The target was the DUF1652 domain-containing protein from Pseudomonas.

Target sequence: MLSVLELRQIIEKGFLPRVCECRIQPDLSITVRVSDQATGRVDLLEAGIASQTLINSQAINKLVSELREDLAFCRQTRKRWARL

Starting minibinder sequence: MKVFSGVDEEGNELTGIILELEDGRVLFIAVHVRKEPPEGKPPTKLSIYKLPKKHSPPKEEPDYILEFDEKPKSEEEIVEKALKVAEEWLKKQ

Predicted structure:
């Protein structure tokens, strides 16, 4: 059975070398914040992630893969809409 | 809910919010904070786009625009404002 610490370590390690902060909220939802080390810019903040099915490292790695897809989409969208 | 942000070389700030509603609708909300707004224009522009699905690119024309003088002090304030405006806009649909 994975601890909260182990869950956080797997998620945060899954984004190296990017800075990633993973927090588990009191309602057991997960918030993942991926940021640029040099600028502090938020590349992805995803909130409201259910934690109840994250019972082993395989499930957590699948989540990390999905979050990486979200990150790619957000970065592409930011690039398109940054010109004002 | 997904949030991202950026700052261009001129200091203009973007915060993007992708919101999936309980009924499956998806909104993209773009909040721009201008360093040098056009003459007579407020510094903050909030745009709402309806998306056909979660990863669809937004169209060039927003479905709703709100411009205002308040400059949010944090990402948390930007998100809070965006969710409130979106809620009120949805009630009027």
């Amino acid at each position: 059975m994975l601890s909260v610490l182990e869950l956080r370590q797997i998620i945060e390690k899954g984004f190296l070398p990017r800075v990633c902060e993973c927090r588990i909220q009191p309602d057991l939802s997960i918030t993942v914040r991926v940021s640029d080390q040099a600028t502090g810019r938020v590349d992805l903040l995803e909130a409201g992630i259910a934690s109840q099915t994250l019972i082993n490292s395989q499930a957590i790695n699948k989540l990390v893969s999905e979050l990486r897809e979200d990150l790619a989409f957000c970065r592409q969208t930011r690039k398109r809409w940054a010109r004002l | 809910m997904k949030v991202f942000s950026g700052v261009d070389e001129e200091g203009n700030e973007l915060t993007g919010i992708i919101l999936e509603l309980e009924d499956g609708r998806v909104l993209f909300i773009a909040v721009h904070v201008r360093k040098e707004p056009p003459e007579g224009k407020p510094p903050t522009k909030l745009s709402i786009y309806k998306l056909p699905k979660k990863h669809s690119p937004p169209k060039e024309e927003p479905d709703y625009i709100l411009e205002f003088d308040e400059k949010p002090k944090s990402e948390e304030e930007i998100v809070e404002k965006a969710l409130k405006v979106a809620e009120e806009w949805l009630k009027k649909q």

All structures and binding outcomes were predicted from modelled interfaces, not measured.

## Design 1

In M1F+L14V+P58D, binder Met1 had made a backbone hydrogen bond with target Ala47, and Leu14 had packed against target Arg78 and Trp81. Binder Pro58 had also touched Trp81 and hydrogen-bonded through its backbone to target Arg80. With these changes, the predicted verdict was a large impairment relative to the starting design, which remained the template. No reliable pose emerged, although lost nonpolar packing around Trp81 may have contributed.

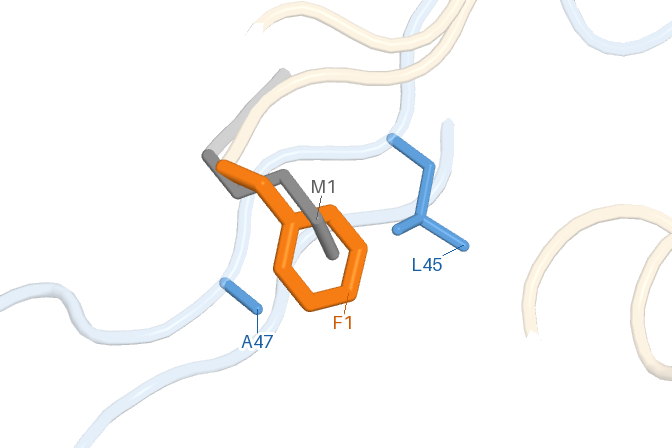
M1F is shown with target Leu45 and Ala47, with the old side chain in gray, the new one in orange and target residues in blue. Here and below, any dashes link polar atoms that lie close in one sampled model; the description keeps to bonds found in a majority of the models.

## Design 2

I18V+Y49I+E75R replaced binder Ile18 and Tyr49, which lay against target Phe73 and Trp81, respectively, and helix residue Glu75, which grazed target Arg33, Val42 and Leu45. Judged against the template, the changes conferred greatly diminished predicted binding. The binder could not be placed with confidence. Smaller side chains may have covered the target's aromatic rings poorly, but the charge reversal was not tested separately.

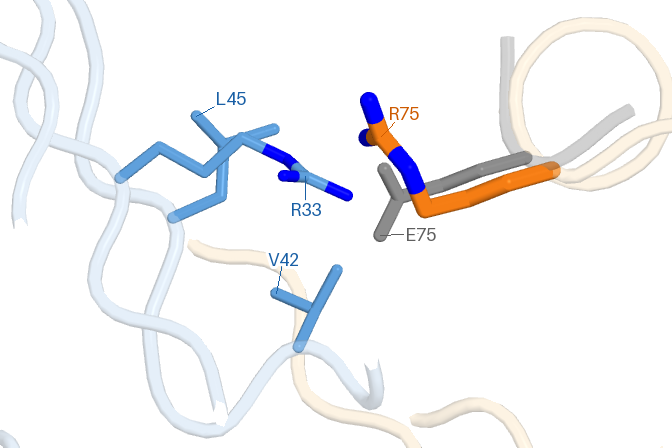
E75R is laid onto the template's pose beside target Arg33, Val42 and Leu45.

## Design 3

M1Y+L14D+H32D altered binder Met1, paired with target Ala47, and Leu14, which rested on target Arg78 and Trp81. Binder His32 had hydrogen-bonded to the Trp81 backbone and touched target Leu84. Carrying these changes, the binder was predicted to attach far less firmly. Its position was uncertain, but a carboxylate in place of leucine would plausibly be costly to bury against tryptophan.

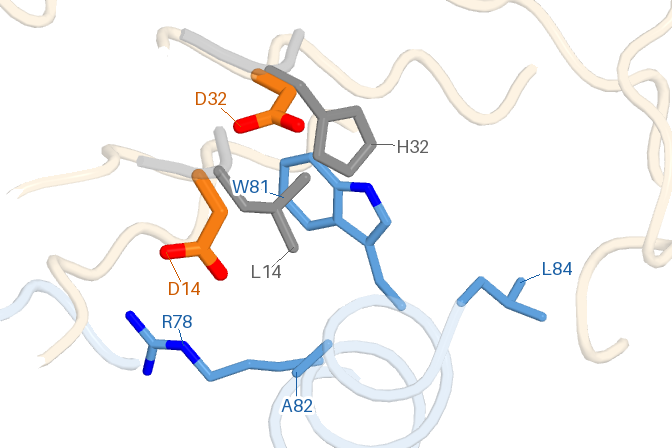
L14D and H32D are shown with target Arg78, Trp81, Ala82 and Leu84.

## Design 4

I18V+P57E+K59G shortened binder Ile18, which contacted target Phe73, and replaced loop residues Pro57 and Lys59, which brushed target Arg80 and Trp81, respectively. The variant was predicted to bind worse than the template. Binder Glu57 formed a salt bridge with Arg80 and binder Ala30 met Trp81, but Val18 and Gly59 kept no steady hold on the target. The new contacts apparently did not offset the lost Phe73 packing or a more flexible loop.

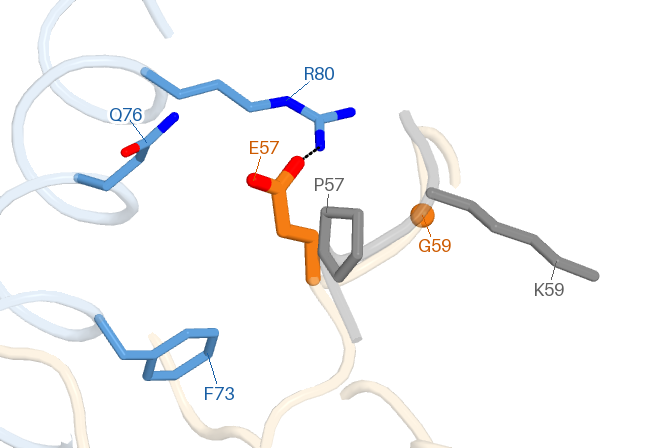
P57E and K59G are shown with target Phe73, Gln76 and Arg80.

## Design 5

F4L changed only Phe4, on the binder's first strand, whose ring sat against target helix residues Cys74, Thr77 and Arg78. The computed verdict was a large impairment of binding. No dependable pose was obtained. Because leucine is also nonpolar, the result suggested that this site needed the size or flat shape of the ring.

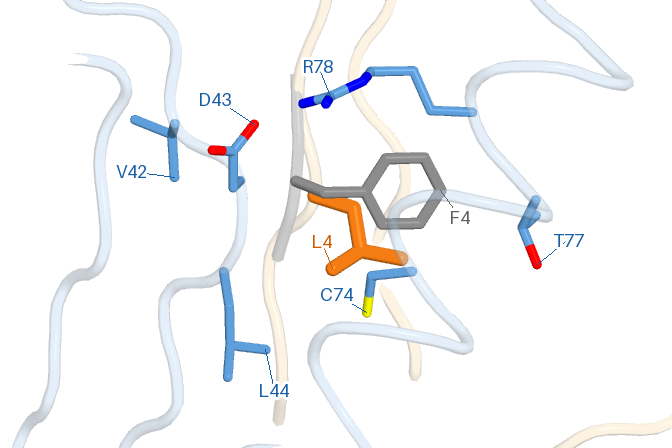
F4L is laid onto the template's pose beside target Val42, Asp43, Leu44, Cys74, Thr77 and Arg78.

## Design 6

F4Q+N12Y+L14Q replaced binder Phe4 and Leu14, which together covered target Cys74, Thr77, Arg78 and Trp81, and Asn12, which just reached target Leu84. Relative to the template, the changes conferred much weaker predicted binding. The model left the new contacts unresolved. Polar glutamines were probably poor substitutes for nonpolar packing along the target helix.

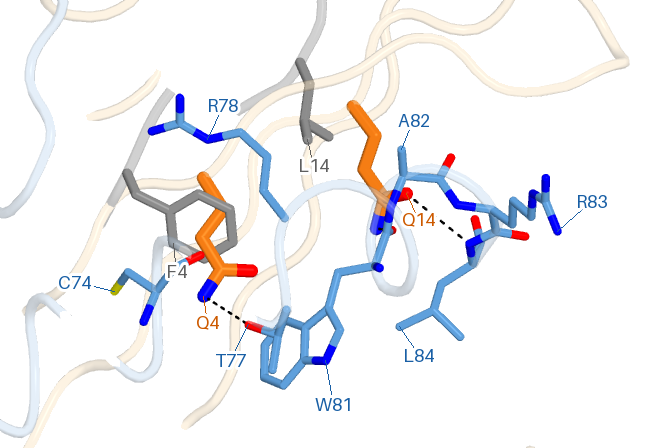
F4Q and L14Q are shown with target Cys74, Thr77, Arg78, Trp81, Ala82, Arg83 and Leu84.

## Design 7

I17V trimmed Ile17, on the binder's second strand, which had no lasting target contact. Carrying it, the binder was predicted to attach more firmly, and this design became the template. Val17 likewise made no steady contact, but binder Lys2 gained packing against target Leu44 and Cys74. The effect was presumably indirect, perhaps a small adjustment of the binder's sheet.

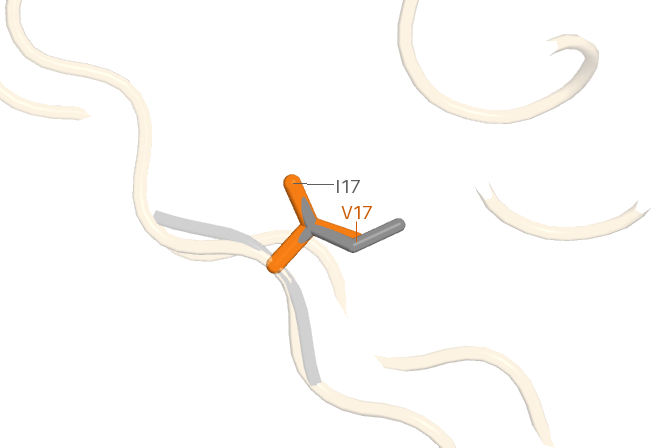
I17V is shown, with no target residue close enough to be drawn.

## Design 8

F4E+I18T+A30Q changed binder Phe4, seated on target Cys74, Thr77 and Arg78, along with Ile18, against target Phe73, and Ala30, at the edge of target Trp81. The variant was predicted to bind far worse than the template. It had no trustworthy pose. Each change made the contact face more polar, which likely raised the cost of shedding water.

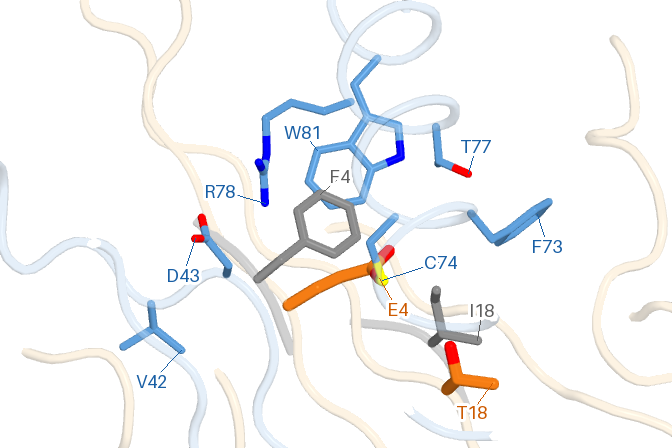
F4E and I18T are shown with target Val42, Asp43, Phe73, Cys74, Thr77, Arg78 and Trp81.

## Design 9

In S5G+G16P+A30L, binder Ser5 had hydrogen-bonded to target Val42 and Arg78, Gly16 had lacked a steady target contact, and Ala30 had grazed target Trp81. The predicted verdict was a severe impairment. No pose was reliable enough to explain it. Glycine loosens a strand and proline disrupts its hydrogen bonding, so the sheet itself may have suffered.

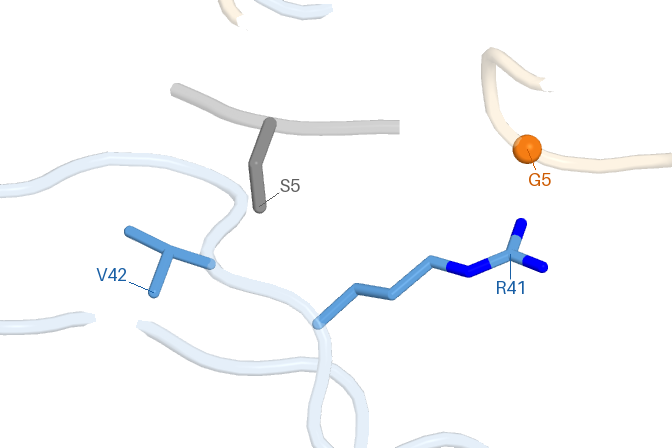
S5G is laid onto the template's pose beside target Arg41 and Val42.

## Design 10

R25E+F28M+A30K altered the binder's third strand, where Phe28 lay against target Thr77 and Trp81, Ala30 scarcely reached Trp81, and Arg25 made no steady target contact. Judged against the template, the changes conferred greatly improved predicted binding, and all were carried forward.

Binder Met28 kept the old contacts and added target Phe73, Lys30 packed against Trp81, and Glu25 stayed out of the interface. Elsewhere, binder Glu9 gained a backbone hydrogen bond with target Ala82 and packing against target Arg83, while binder Pro58 settled against target Arg80. Flexible methionine and the long hydrocarbon stem of lysine may have fitted the aromatic rings better, although no change was isolated.

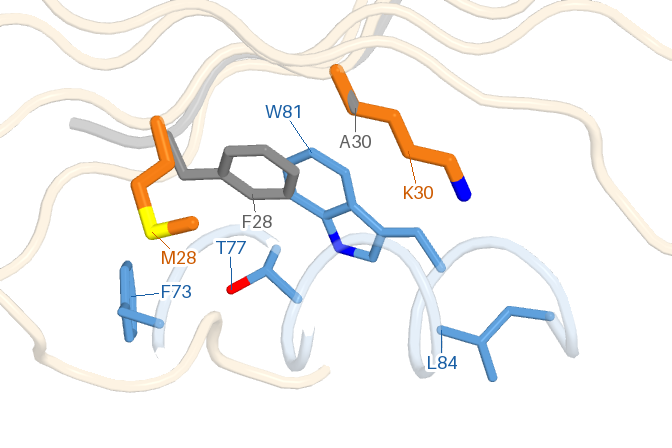
F28M and A30K are shown with target Phe73, Thr77, Trp81 and Leu84.

## Design 11

E75D shortened binder Glu75, which lightly touched target Val42. The binder was predicted to attach with about equal firmness, and the template was kept. Asp75 had no persistent target contact, suggesting that this marginal touch mattered little when the charge was preserved.

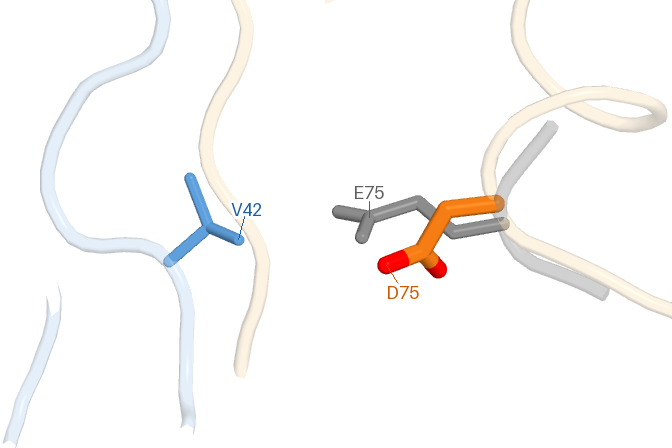
E75D is shown with target Val42.

## Design 12

S5E+L51G+K92S replaced binder Ser5, hydrogen-bonded to target Val42 and Arg78, and binder Leu51 and Lys92, both outside the interface. The variant was predicted to bind better and became the template. Glu5 retained the hydrogen bonds and added packing against target Arg41 and Val42, while Gly51 and Ser92 made no steady contact. A longer, acidic side chain may have suited the neighborhood of Arg41, but no salt bridge was seen and the gain could not be assigned to one change.

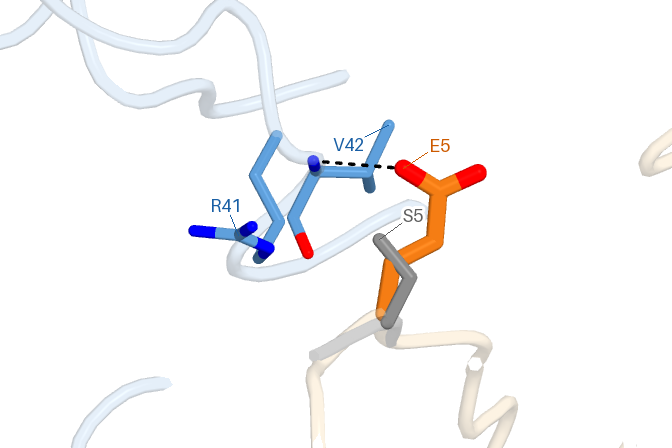
S5E is shown with target Arg41 and Val42.

## Design 13

M1I+F4Y+I29L changed binder Met1, paired with target Ala47, and Ile29, which brushed target Trp81, together with Phe4, which now contacted target Cys74, Thr77, Arg78 and Trp81. The computed verdict was a large impairment. The complex could not be modelled confidently. The tyrosine hydroxyl may have fitted poorly in a site suited to phenylalanine, though the other changes could have contributed.

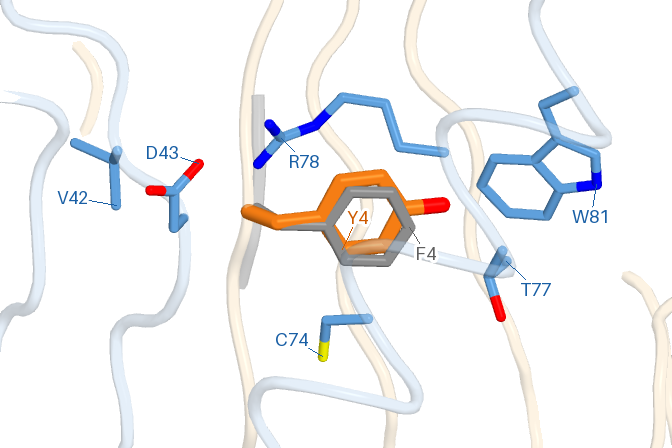
F4Y is shown with target Val42, Asp43, Cys74, Thr77, Arg78 and Trp81.

## Design 14

E5S+I65V+V79I reverted binder Glu5, which lay against target Arg41 and Val42, and changed binder Ile65 and Val79, which lacked steady target contacts. Against the template, it conferred essentially no change in predicted binding and was not adopted. Ser5 kept the hydrogen bonds but lost the packing, and Ile79 grazed target Leu45. Glutamate thus seemed dispensable, unless the other changes compensated.

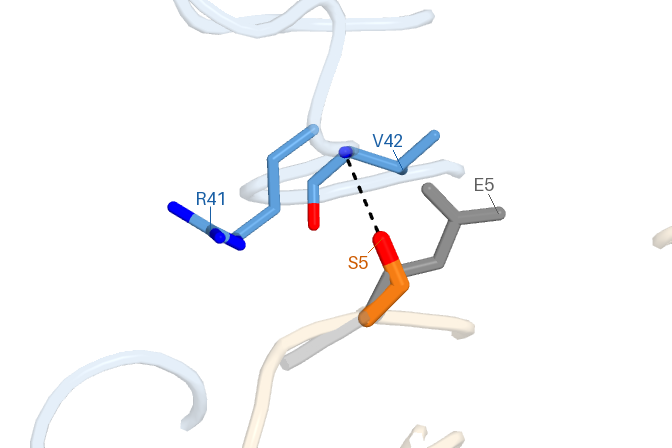
E5S is shown with target Arg41 and Val42.

## Design 15

F4V removed the binder ring that rested on target Cys74, Thr77, Arg78 and Trp81. Carrying it, the binder was predicted to attach far less firmly. Val4 touched target Asp43, Cys74 and Arg78 but missed Thr77 and Trp81. Binder Met28 also lost Thr77, and binder His55 lost target Glu69. New contacts from binder Lys2 to Cys74 and binder Lys30 to the Trp81 backbone did not compensate. As with leucine, a smaller aliphatic group apparently could not fill the ring's place.

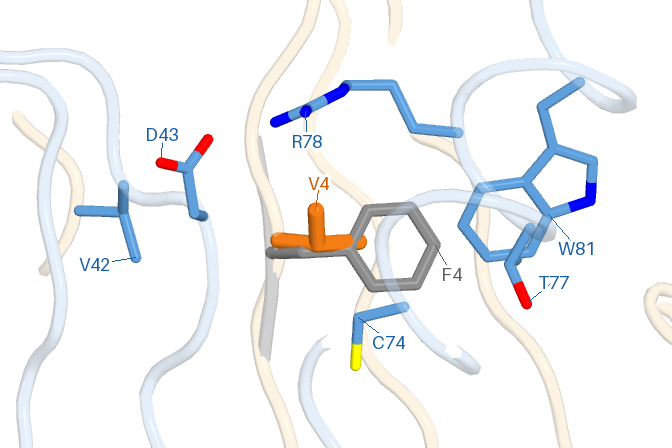
F4V is shown with target Val42, Asp43, Cys74, Thr77, Arg78 and Trp81.

## Design 16

In Y49W+P58F+E75V, binder Tyr49 had contacted target Trp81, and Glu75 had skimmed target Arg33, Val42 and Leu45. Binder Pro58 had packed against target Thr77, Arg80 and Trp81, with a backbone hydrogen bond to Arg80. The variant was predicted to bind worse than the template. Trp49 still met Trp81, but Phe58 kept only its Arg80 packing and Val75 had no steady contact. Binder His55 lost target Glu69 and its hydrogen bond to target Asp70, suggesting that the loop shifted without its rigid proline.

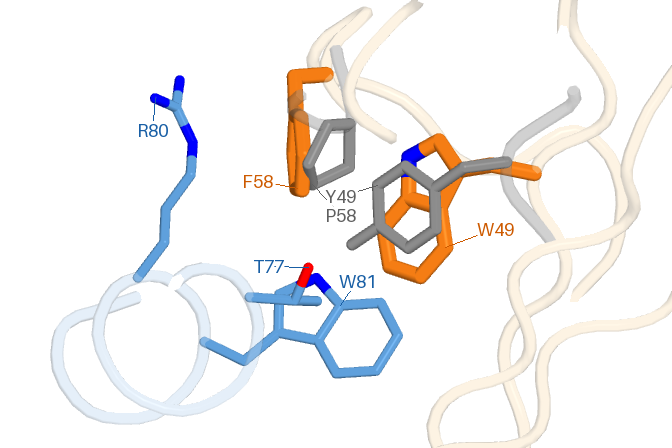
P58F and Y49W are shown with target Thr77, Arg80 and Trp81.

## Design 17

E5S+G6A+E75I changed binder Glu5, which engaged target Arg41, Val42 and Arg78, and Gly6, which grazed both arginines. Binder Glu75 had lightly touched target Arg33, Val42 and Leu45. The predicted verdict was impairment, and the template was retained. Ala6 packed against Arg78 and Ile75 against Val42, but Ser5 lacked the glutamate's packing and the backbone bond to Arg78, and binder Glu9 lost target Ala82 and Arg83. Since Ser5 had kept that bond in design 14, the added methyl of Ala6 may have displaced Arg78.

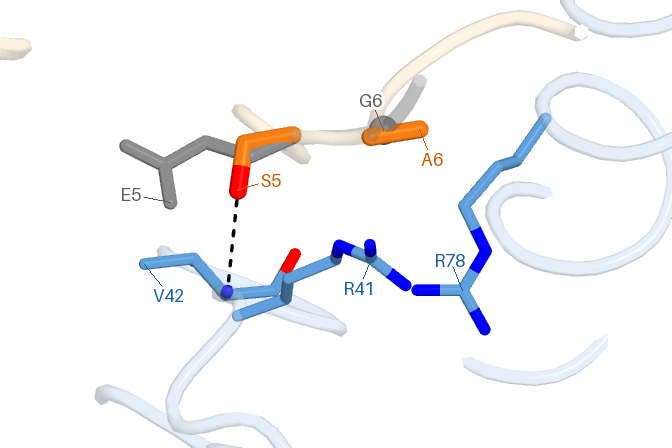
E5S and G6A are shown with target Arg41, Val42 and Arg78.

## Interface preferences

The best design was design 12, which carried I17V+R25E+F28M+A30K+S5E+L51G+K92S. Its interface was modelled with confidence, and it was predicted to bind far better than the start.

Final sequence: MKVFEGVDEEGNELTGVILELEDGEVLMIKVHVRKEPPEGKPPTKLSIYKGPKKHSPPKEEPDYILEFDEKPKSEEEIVEKALKVAEEWLKSQ

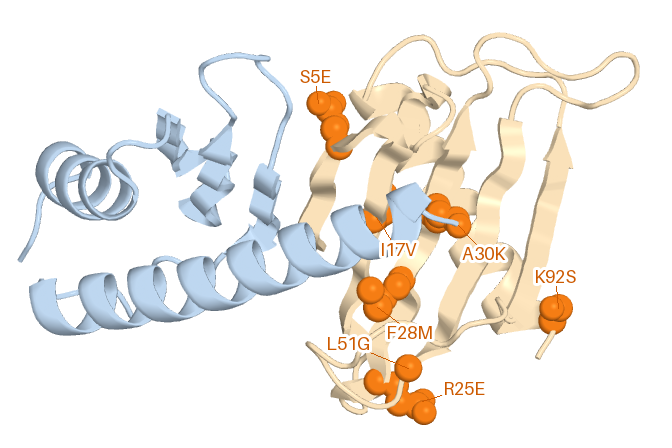
The final complex is shown with the target in pale blue, the binder in pale orange and side chains that differ from the start as orange spheres.

The predictions favored a binder strand whose residues 1, 3 and 5 paired through the backbone with target Ala47, Leu45 and Val42, with either glutamate or serine at position 5. The clearest side-chain preference was for binder Phe4, against target Cys74, Thr77, Arg78 and Trp81. Every design that replaced it fared far worse, including the single changes to leucine and valine.

Around target Phe73 and Trp81, the models favored hydrocarbon surface from binder Leu14, Ile18, Met28, Tyr49 and the stem of Lys30. In the binder's loops, they favored His55 bonded to target Asp70, a compact Pro58 against target Arg80 and Trp81, and the Glu9 backbone paired with target Ala82, although these preferences rested on combined changes. Away from the interface, valine was preferred to isoleucine at binder position 17. The predictions argued against shrinking the nonpolar contact residues or making them polar and, more tentatively, against proline within the sheet or added bulk at binder positions 6 and 58.